Single and paired replacements in an antibody Fv modelled against a DUF423 domain-containing protein

Target, a DUF423 domain-containing protein from Fungi incertae sedis: MPSNVLLKAAAILGGTSIGLCSYGSHSIKNIQGITERQIESWSTASKYQQFGALSLLCLYSISKTSAIKPKRISLSATLIFSGTLMFSGSIYLLVLNKDRFKFLGPVTPIGGLAMMAGWFALLF

Starting Fv, with the heavy and light chains each numbered sequentially: VH: QVQLVQSGAEVKKPGSSVKVSCKASGYTSTSYNISWVRQAPGQGLEYLGYITPEDGETNYNEKFKGRVTITADKSTSTAYMELSSLRSEDTAVYYCARGVTNILDPTGFDVWGQGTMVTVSS VL: DVVMTQSPLSLPVTLGQPASISCRSSQSLDDFGGPTRLNWFQQRPGQSPRRLIYKASNRDSGVPDRFSGSGSGTDFTLKISRVEAEDVGVYYCMQYGQKLWTFGQGTKLEIK

Structure prediction before any mutation:
Amino acid sequence: MPSNVLLKAAAILGGTSIGLCSYGSHSIKNIQGITERQIESWSTASKYQQFGALSLLCLYSISKTSAIKPKRISLSATLIFSGTLMFSGSIYLLVLNKDRFKFLGPVTPIGGLAMMAGWFALLF
Amino acid sequence: QVQLVQSGAEVKKPGSSVKVSCKASGYTSTSYNISWVRQAPGQGLEYLGYITPEDGETNYNEKFKGRVTITADKSTSTAYMELSSLRSEDTAVYYCARGVTNILDPTGFDVWGQGTMVTVSS
Amino acid sequence: DVVMTQSPLSLPVTLGQPASISCRSSQSLDDFGGPTRLNWFQQRPGQSPRRLIYKASNRDSGVPDRFSGSGSGTDFTLKISRVEAEDVGVYYCMQYGQKLWTFGQGTKLEIK
């Protein structure tokens, strides 16, 4: 992931995560049939999106030093960004319309594994 | 074909209870809420409450809280509404209807049961 | 609680003429970024209610195109472009934007 895209990705994920968190705290609760588990899942998704956004922002800051090779930063950022979209995005869609998006169920854990791999990529 | 089939008409005495069943077929019953609505003769529609069959959560109209109990049996795809301490003004047709739990494409009461007449008389 | 107010409550109409039924909610039914949660139902004499319009303006499957819904916020309208004999019955609006769903009083449509 190029450095010029990394800051933009972090900003978009960070900003939208706040809006999605607010939606989960207010609007979702008013809809009949939304379960406590669905509300908790939405909160988790927005918190992990915030985490992913901050991780990308940190990687952008590190990319302005010589501490880590550009290829490792690019690999870590790609895995964290794609993993965050898969993890949080799949949860949001499943809460918004489970019947339409039920095929995204396996995407959530794969996204979590991709985020994990992105962090561990910094060790090598 | 999506269907909600209700139990038959009932005649009850004041002070007793009635339990009406609503069997769902033609769809995955745990994906939708089942709501109960009544209509007294010559009157409009009045909402009683709902159940989410997946986790058993219920919510009742305050007017009926304490007298109405809504349950569901996932193994038979059947929801039940029980109304206790019956009065003559509870004489009505009782309908079940399914509601949608998704946010993007909410569809309220797209399928209704045929109705169950409950008559409360001494 | 959201109060739904329909007008008129009785609507005698000549066959082939248009009809219009108004529904007003005590609170806005627009969700932030989501669909308007307002449905219209038809109840023919002796029958269960049948959904006509969902999300304020979407015609249900099998509903004739002479039926249309419009409106947003607090003001909603059901229109029938040309009333036919089978249209006799009571029409209800319903909000489902809150956990307690509520109906309007009903509008009885009759052929005069």
């Amino acid at each position: 992931m190029p450095s010029n895209v990394l800051l933009k990705a972090a900003a978009i994920l960070g900003g939208t995560s706040i809006g999605l968190c607010s939606y989960g705290s207010h609007s979702i609760k008013n809809i009949q049939g939304i379960t406590e588990r669905q509300i908790e899942s939405w909160s988790t998704a927005s918190k992990y999106q915030q985490f992913g956004a901050l991780s990308l922002l940190c990687l952008y800051s590190i990319s302005k030093t010589s501490a880590i090779k550009p290829k490792r930063i690019s690999l870590s950022a790609t895995l964290i960004f794609s993993g965050t979209l898969m993890f949080s995005g799949s949860i949001y869609l499943l809460v918004l319309n489970k019947d339409r998006f039920k095929f995204l169920g396996p995407v959530t854990p794969i996204g979590g594994l991709a985020m994990m791999a992105g962090w561990f990529a910094l060790l090598f | 074909q999506v269907q909600l089939v209700q139990s038959g008409a009932e005649v009850k005495k004041p002070g007793s209870s009635v339990k009406v069943s609503c069997k769902a077929s033609g769809y995955t019953s745990t994906s939708y809420n089942i709501s109960w609505v009544r209509q007294a003769p010559g009157q409009g529609l009045e909402y009683l409450g709902y159940i989410t069959p997946e986790d058993g959560e219920t919510n009742y109209n305050e007017k009926f809280k304490g007298r109405v109990t809504i349950t569901a049996d996932k193994s038979t795809s059947t929801a039940y509404m029980e109304l206790s301490s019956l009065r003559s003004e509870d004489t009505a047709v009782y309908y079940c209807a399914r509601g949608v739990t998704n946010i993007l494409d909410p569809t309220g009461f797209d399928v209704w049961g045929q109705g169950t007449m409950v008559t409360v008389s001494s | 609680d959201v109060v739904m107010t329909q007008s008129p409550l009785s609507l005698p109409v000549t066959l082939g003429q248009p009809a219009s039924i108004s529904c007003r909610s005590s609170q806005s039914l627009d969700d932030f970024g989501g669909p308007t949660r307002l449905n219209w139902f038809q109840q023919r004499p002796g029958q269960s209610p049948r959904r006509l319009i969902y999300k304020a303006s979407n015609r249900d499957s099998g509903v004739p195109d002479r039926f249309s819904g419009s409106g947003s916020g607090t003001d909603f309208t059901l229109k029938i472009s040309r009333v036919e004999a089978e249209d006799v019955g009571v029409y209800y609006c319903m909000q489902y934007g809150q956990k307690l769903w509520t109906f309007g009083q009903g509008t009885k449509l009759e052929i005069k």

All structures and outcomes described here are computed predictions, not laboratory measurements.

1. The first candidate carries light W101S in CDR-L3, where the tryptophan rests against target Q32. The replacement is predicted to strengthen binding, and this candidate becomes the parent, the design on which further replacements are made. The serine hydrogen-bonds to target Q32, suggesting that a small polar partner suits this glutamine better than a bulky ring. Among other shifts, heavy Y50 and T52 gain contacts with target G33 and T35, respectively, while heavy Y47 loses its bond to Q32.

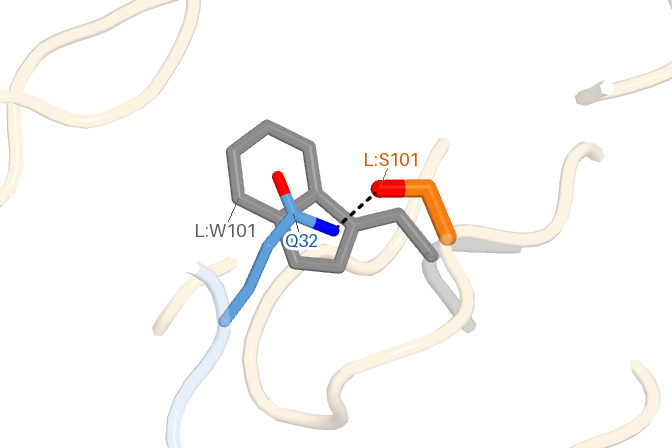
Light W101S beside target Q32, with the old side chain in gray, the new one in orange and the target in blue. Here and below, any dashes link polar atoms that lie close in one sampled model; the text goes by what most predictions agree on, which may be fewer bonds.

2. Light G97D replaces a CDR-L3 glycine that grazes target N30, I31 and Q32. It sharply lowers predicted affinity, and the parent is kept. The aspartate retains only a faint contact with target N30. So small a change does not explain the loss, although the loop may need glycine's flexibility or lack room for a charged group.

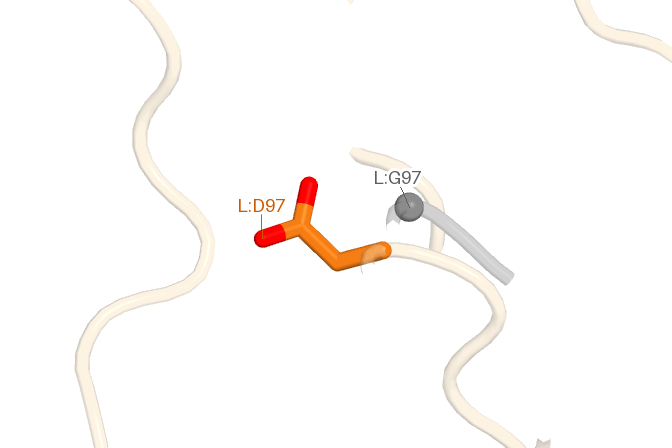
Light G97D, with no target residue near enough to be drawn.

3. Heavy E57N alters a CDR-H2 glutamate that lies against target T35 and E36 and hydrogen-bonds to the E36 backbone. The complex is expected to form less readily, so the glutamate stays. Asparagine only brushes target I34 and E36, and heavy D55 loses its hydrogen bond to target T35. The shorter side chain probably cannot reach the backbone as the carboxylate does.

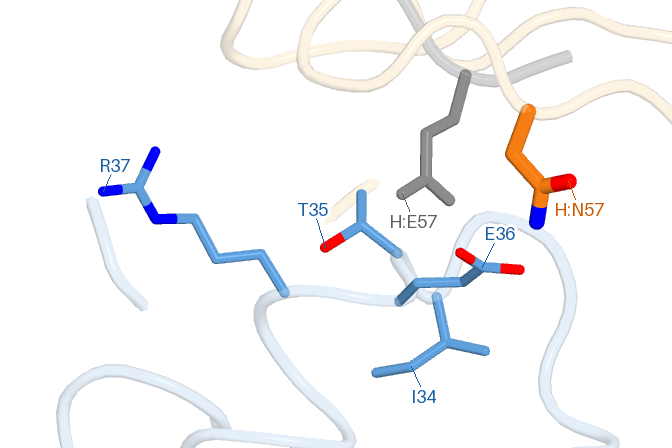
Heavy E57N with target I34, T35, E36 and R37.

4. Light S101M removes the serine that hydrogen-bonds to target Q32. The candidate is predicted to associate far less readily than the parent and is set aside. Its pose is too uncertain for contacts to be assigned. Since methionine and tryptophan both fare worse than serine, the position appears to favor a small polar residue.

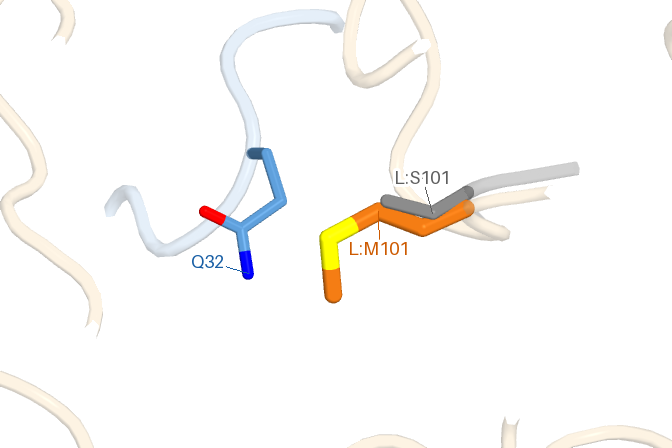
Light S101M with target Q32.

5. Heavy N33Y changes a CDR-H1 asparagine in marginal contact with target G33. Carrying it, the Fv is modelled as a stronger binder and becomes the parent. The tyrosine covers target Q32 and G33 and hydrogen-bonds to Q32, while heavy Y47 regains its bond to Q32 and heavy T101 bonds to the G33 backbone. A closer fit around this target loop plausibly outweighs the losses, which include the salt bridge from heavy E54 to target K98.

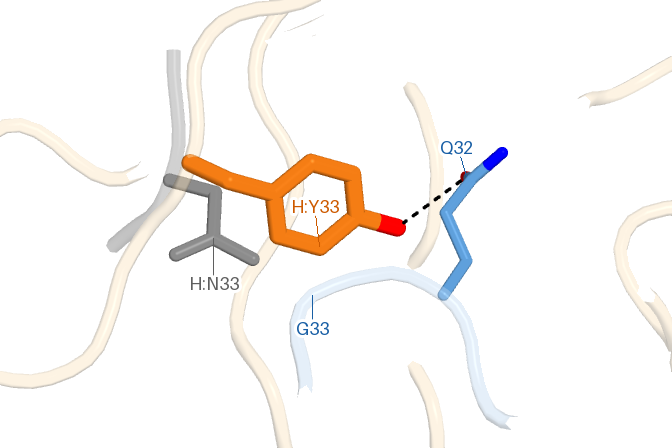
Heavy N33Y with target Q32 and G33.

6. Heavy I103W enlarges a CDR-H3 residue that sits among target I28, I31, V95 and L96 and shares a backbone hydrogen bond with L96. With this replacement the Fv is predicted to bind worse, and the parent stands. Tryptophan keeps that bond and adds packing and a hydrogen bond with target Y23, but loses V95, and heavy L104 no longer rests on target L96. The ring may be too large to fit this hydrophobic patch without disturbing its neighbors.

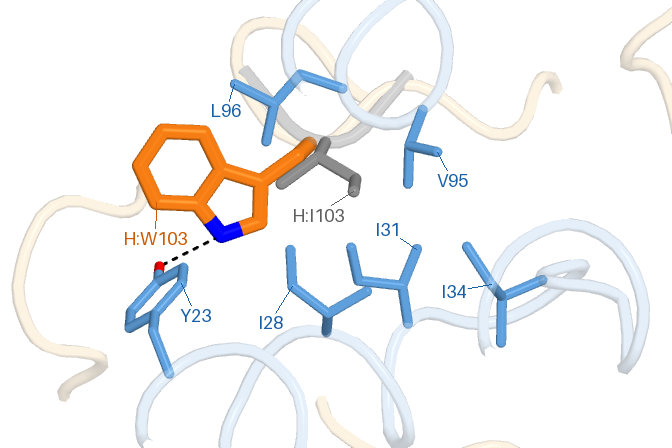
Heavy I103W with target Y23, I28, I31, I34, V95 and L96.

7. Heavy Y50L replaces a CDR-H2 tyrosine that lies over target Q32 and G33 and hydrogen-bonds to the G33 backbone. It weakens computed binding and is not retained. Leucine contacts only target Q32, and the bonds from heavy Y47 to target Q32 and from light K99 to the target I34 backbone disappear. Tyrosine's reach and hydroxyl probably both help to hold the loop.

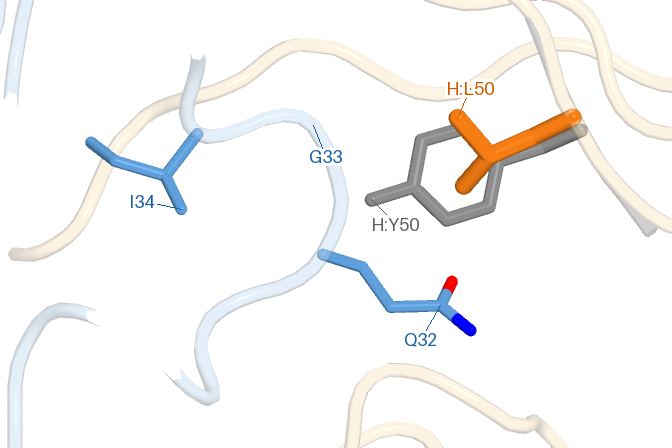
Heavy Y50L with target Q32, G33 and I34.

8. Heavy Y33Q is paired with light D31Y. The heavy tyrosine contacts target Q32 and G33 and bonds to Q32, whereas the CDR-L1 aspartate has no consistent target contact. Together the replacements greatly lower predicted affinity, and neither is kept. Heavy Q33 only skims the loop, heavy Y50 loses its hold on target G33, and light Y31 finds no stable partner. Loss of the heavy-chain ring is a plausible cause, but the two effects cannot be separated.

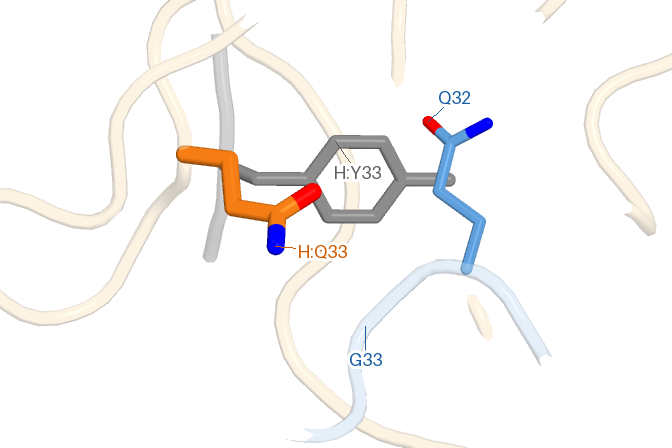
Heavy Y33Q with target Q32 and G33.

9. Heavy S31Y and heavy E57Y are made together. The CDR-H1 serine lightly contacts target K98 and D99, and the glutamate engages target T35 and E36. The complex is predicted to form less readily, leaving the parent unchanged. Each tyrosine packs against its predecessor's partners, but the bond to the target E36 backbone is absent. Heavy E57N also lacks that bond, which suggests that it matters, though heavy S31Y may contribute here.

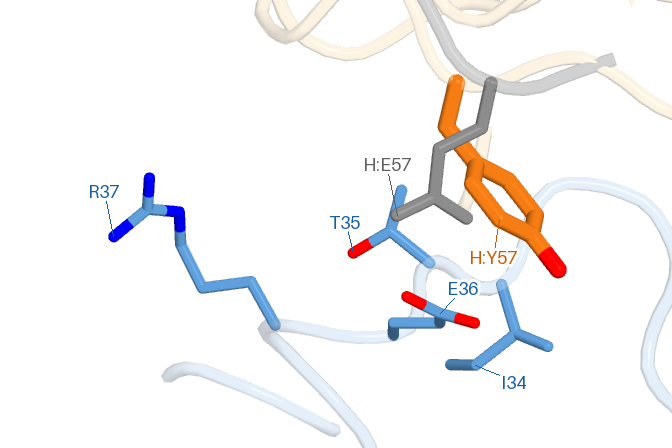
Heavy E57Y with target I34, T35, E36 and R37.

10. Light K99Q alters a CDR-L3 lysine that contacts target N30, bonds through its backbone to N30 and Q32, and reaches the I34 backbone with its side chain. The candidate is expected to associate about as readily as the parent, which is retained. Glutamine preserves the main-chain bonds and redirects its side chain to the backbone of target K29 and I31. A long hydrogen-bond donor thus seems sufficient, with or without a charge.

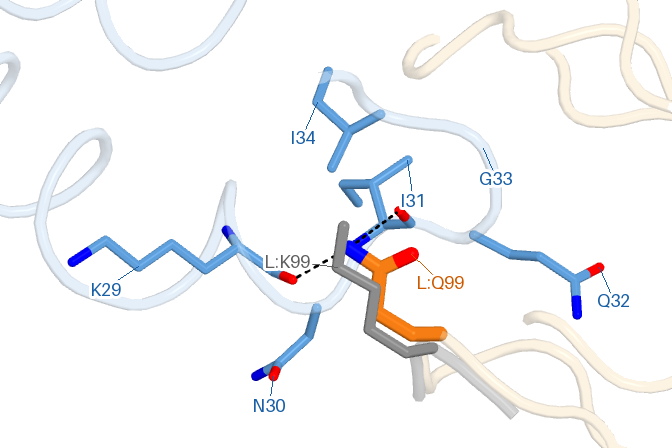
Light K99Q with target residues K29 through I34.

11. Heavy T101S trims a CDR-H3 threonine that touches target G33 and I34 and hydrogen-bonds to the G33 backbone. In predicted strength this binder differs little from the parent, and it is not carried forward. Serine keeps the interactions with target G33, while heavy I103 takes up contact with target I34. The threonine methyl group appears dispensable.

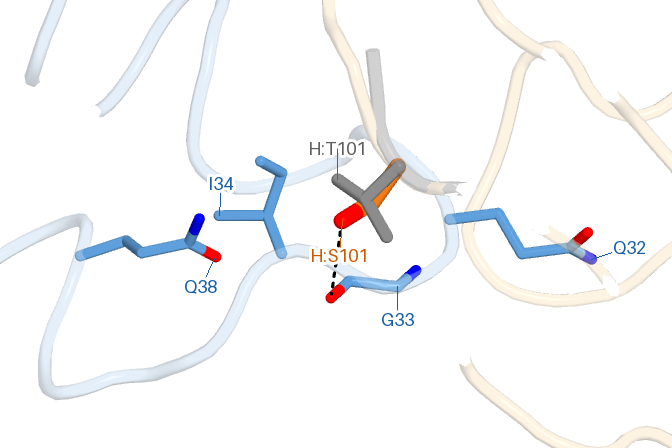
Heavy T101S with target Q32, G33, I34 and Q38.

12. Heavy N102Y in CDR-H3 is combined with light G34I in CDR-L1. The asparagine rests on target N97, and the glycine makes no lasting target contact. With both replacements the Fv is predicted to bind better, and it becomes the parent. Heavy Y102 spans target N97 and D99 and hydrogen-bonds to D99. Light I34 settles against target Y23, S27 and I31, while light D31 and F32 gain hydrogen bonds to target S27, and light G33 to target Y23. The broader interface probably explains the gain, but neither replacement can be credited alone.

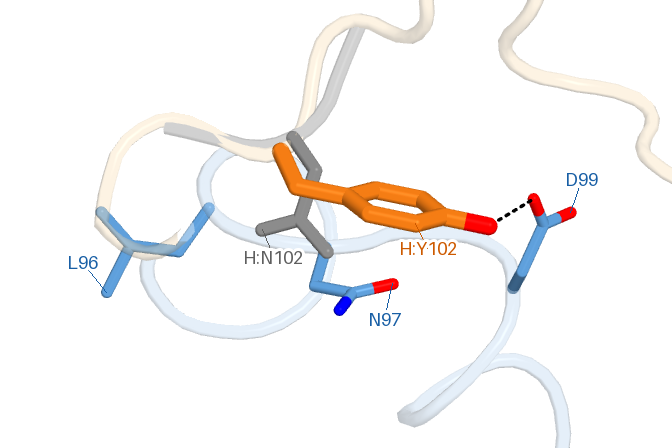
Heavy N102Y with target L96, N97 and D99.

13. Heavy I103T puts a smaller, polar residue in place of the isoleucine nestled among target I28, I31, V95 and L96. It greatly weakens predicted binding, so isoleucine stays. Threonine retains target I31 and L96, including the backbone bond, but loses I28 and V95, and heavy L104 again loses contact with target L96. Taken with heavy I103W, this suggests that the patch needs a medium-sized nonpolar side chain.

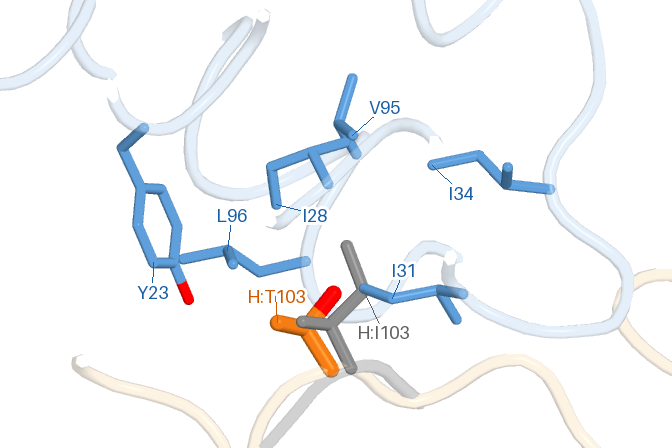
Heavy I103T with target Y23, I28, I31, I34, V95 and L96.

14. Light R37V replaces a CDR-L1 arginine that only just reaches target I31. It lowers computed affinity, and the parent is kept. Valine has no persistent target contact, and light K99 loses a hydrogen bond to the target I31 backbone. The direct contacts explain little, but the arginine may help to position nearby loops.

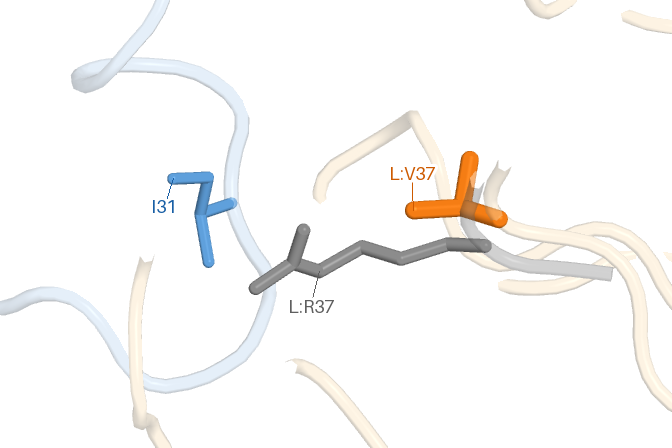
Light R37V with target I31.

The best design overall is candidate 12, which carries light W101S, heavy N33Y, heavy N102Y and light G34I. It is predicted to bind far better than the starting Fv, and its interface is modelled with confidence.

Final sequence: VH: QVQLVQSGAEVKKPGSSVKVSCKASGYTSTSYYISWVRQAPGQGLEYLGYITPEDGETNYNEKFKGRVTITADKSTSTAYMELSSLRSEDTAVYYCARGVTYILDPTGFDVWGQGTMVTVSS VL: DVVMTQSPLSLPVTLGQPASISCRSSQSLDDFGIPTRLNWFQQRPGQSPRRLIYKASNRDSGVPDRFSGSGSGTDFTLKISRVEAEDVGVYYCMQYGQKLSTFGQGTKLEIK

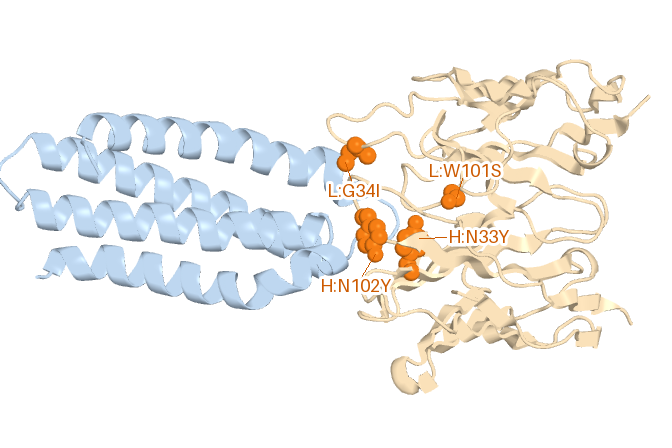
The final complex, with the target in pale blue, the Fv in pale orange and the side chains that differ from the start as orange spheres.

The predictions favor a binder that surrounds target Q32 and G33 with rings and hydroxyl groups: tyrosines at heavy 33 and 50, supported by heavy Y47, and a small polar serine at light 101. They also favor a medium-sized hydrophobic residue, isoleucine, at heavy 103 for target I28, I31, V95 and L96, and a glutamate at heavy 57 to reach the target E36 backbone. Heavy Y102 and light I34, assessed only as a pair, add contacts with target D99 and with the helix bearing Y23 and S27. Light 99 accepts lysine or glutamine, and heavy 101 threonine or serine. The changes to avoid, by the same predictions, are bulk at light 101, a much larger or a small polar residue at heavy 103, loss of the ring at heavy 33 or 50 or of the carboxylate at heavy 57, aspartate in place of light G97, and valine in place of light R37.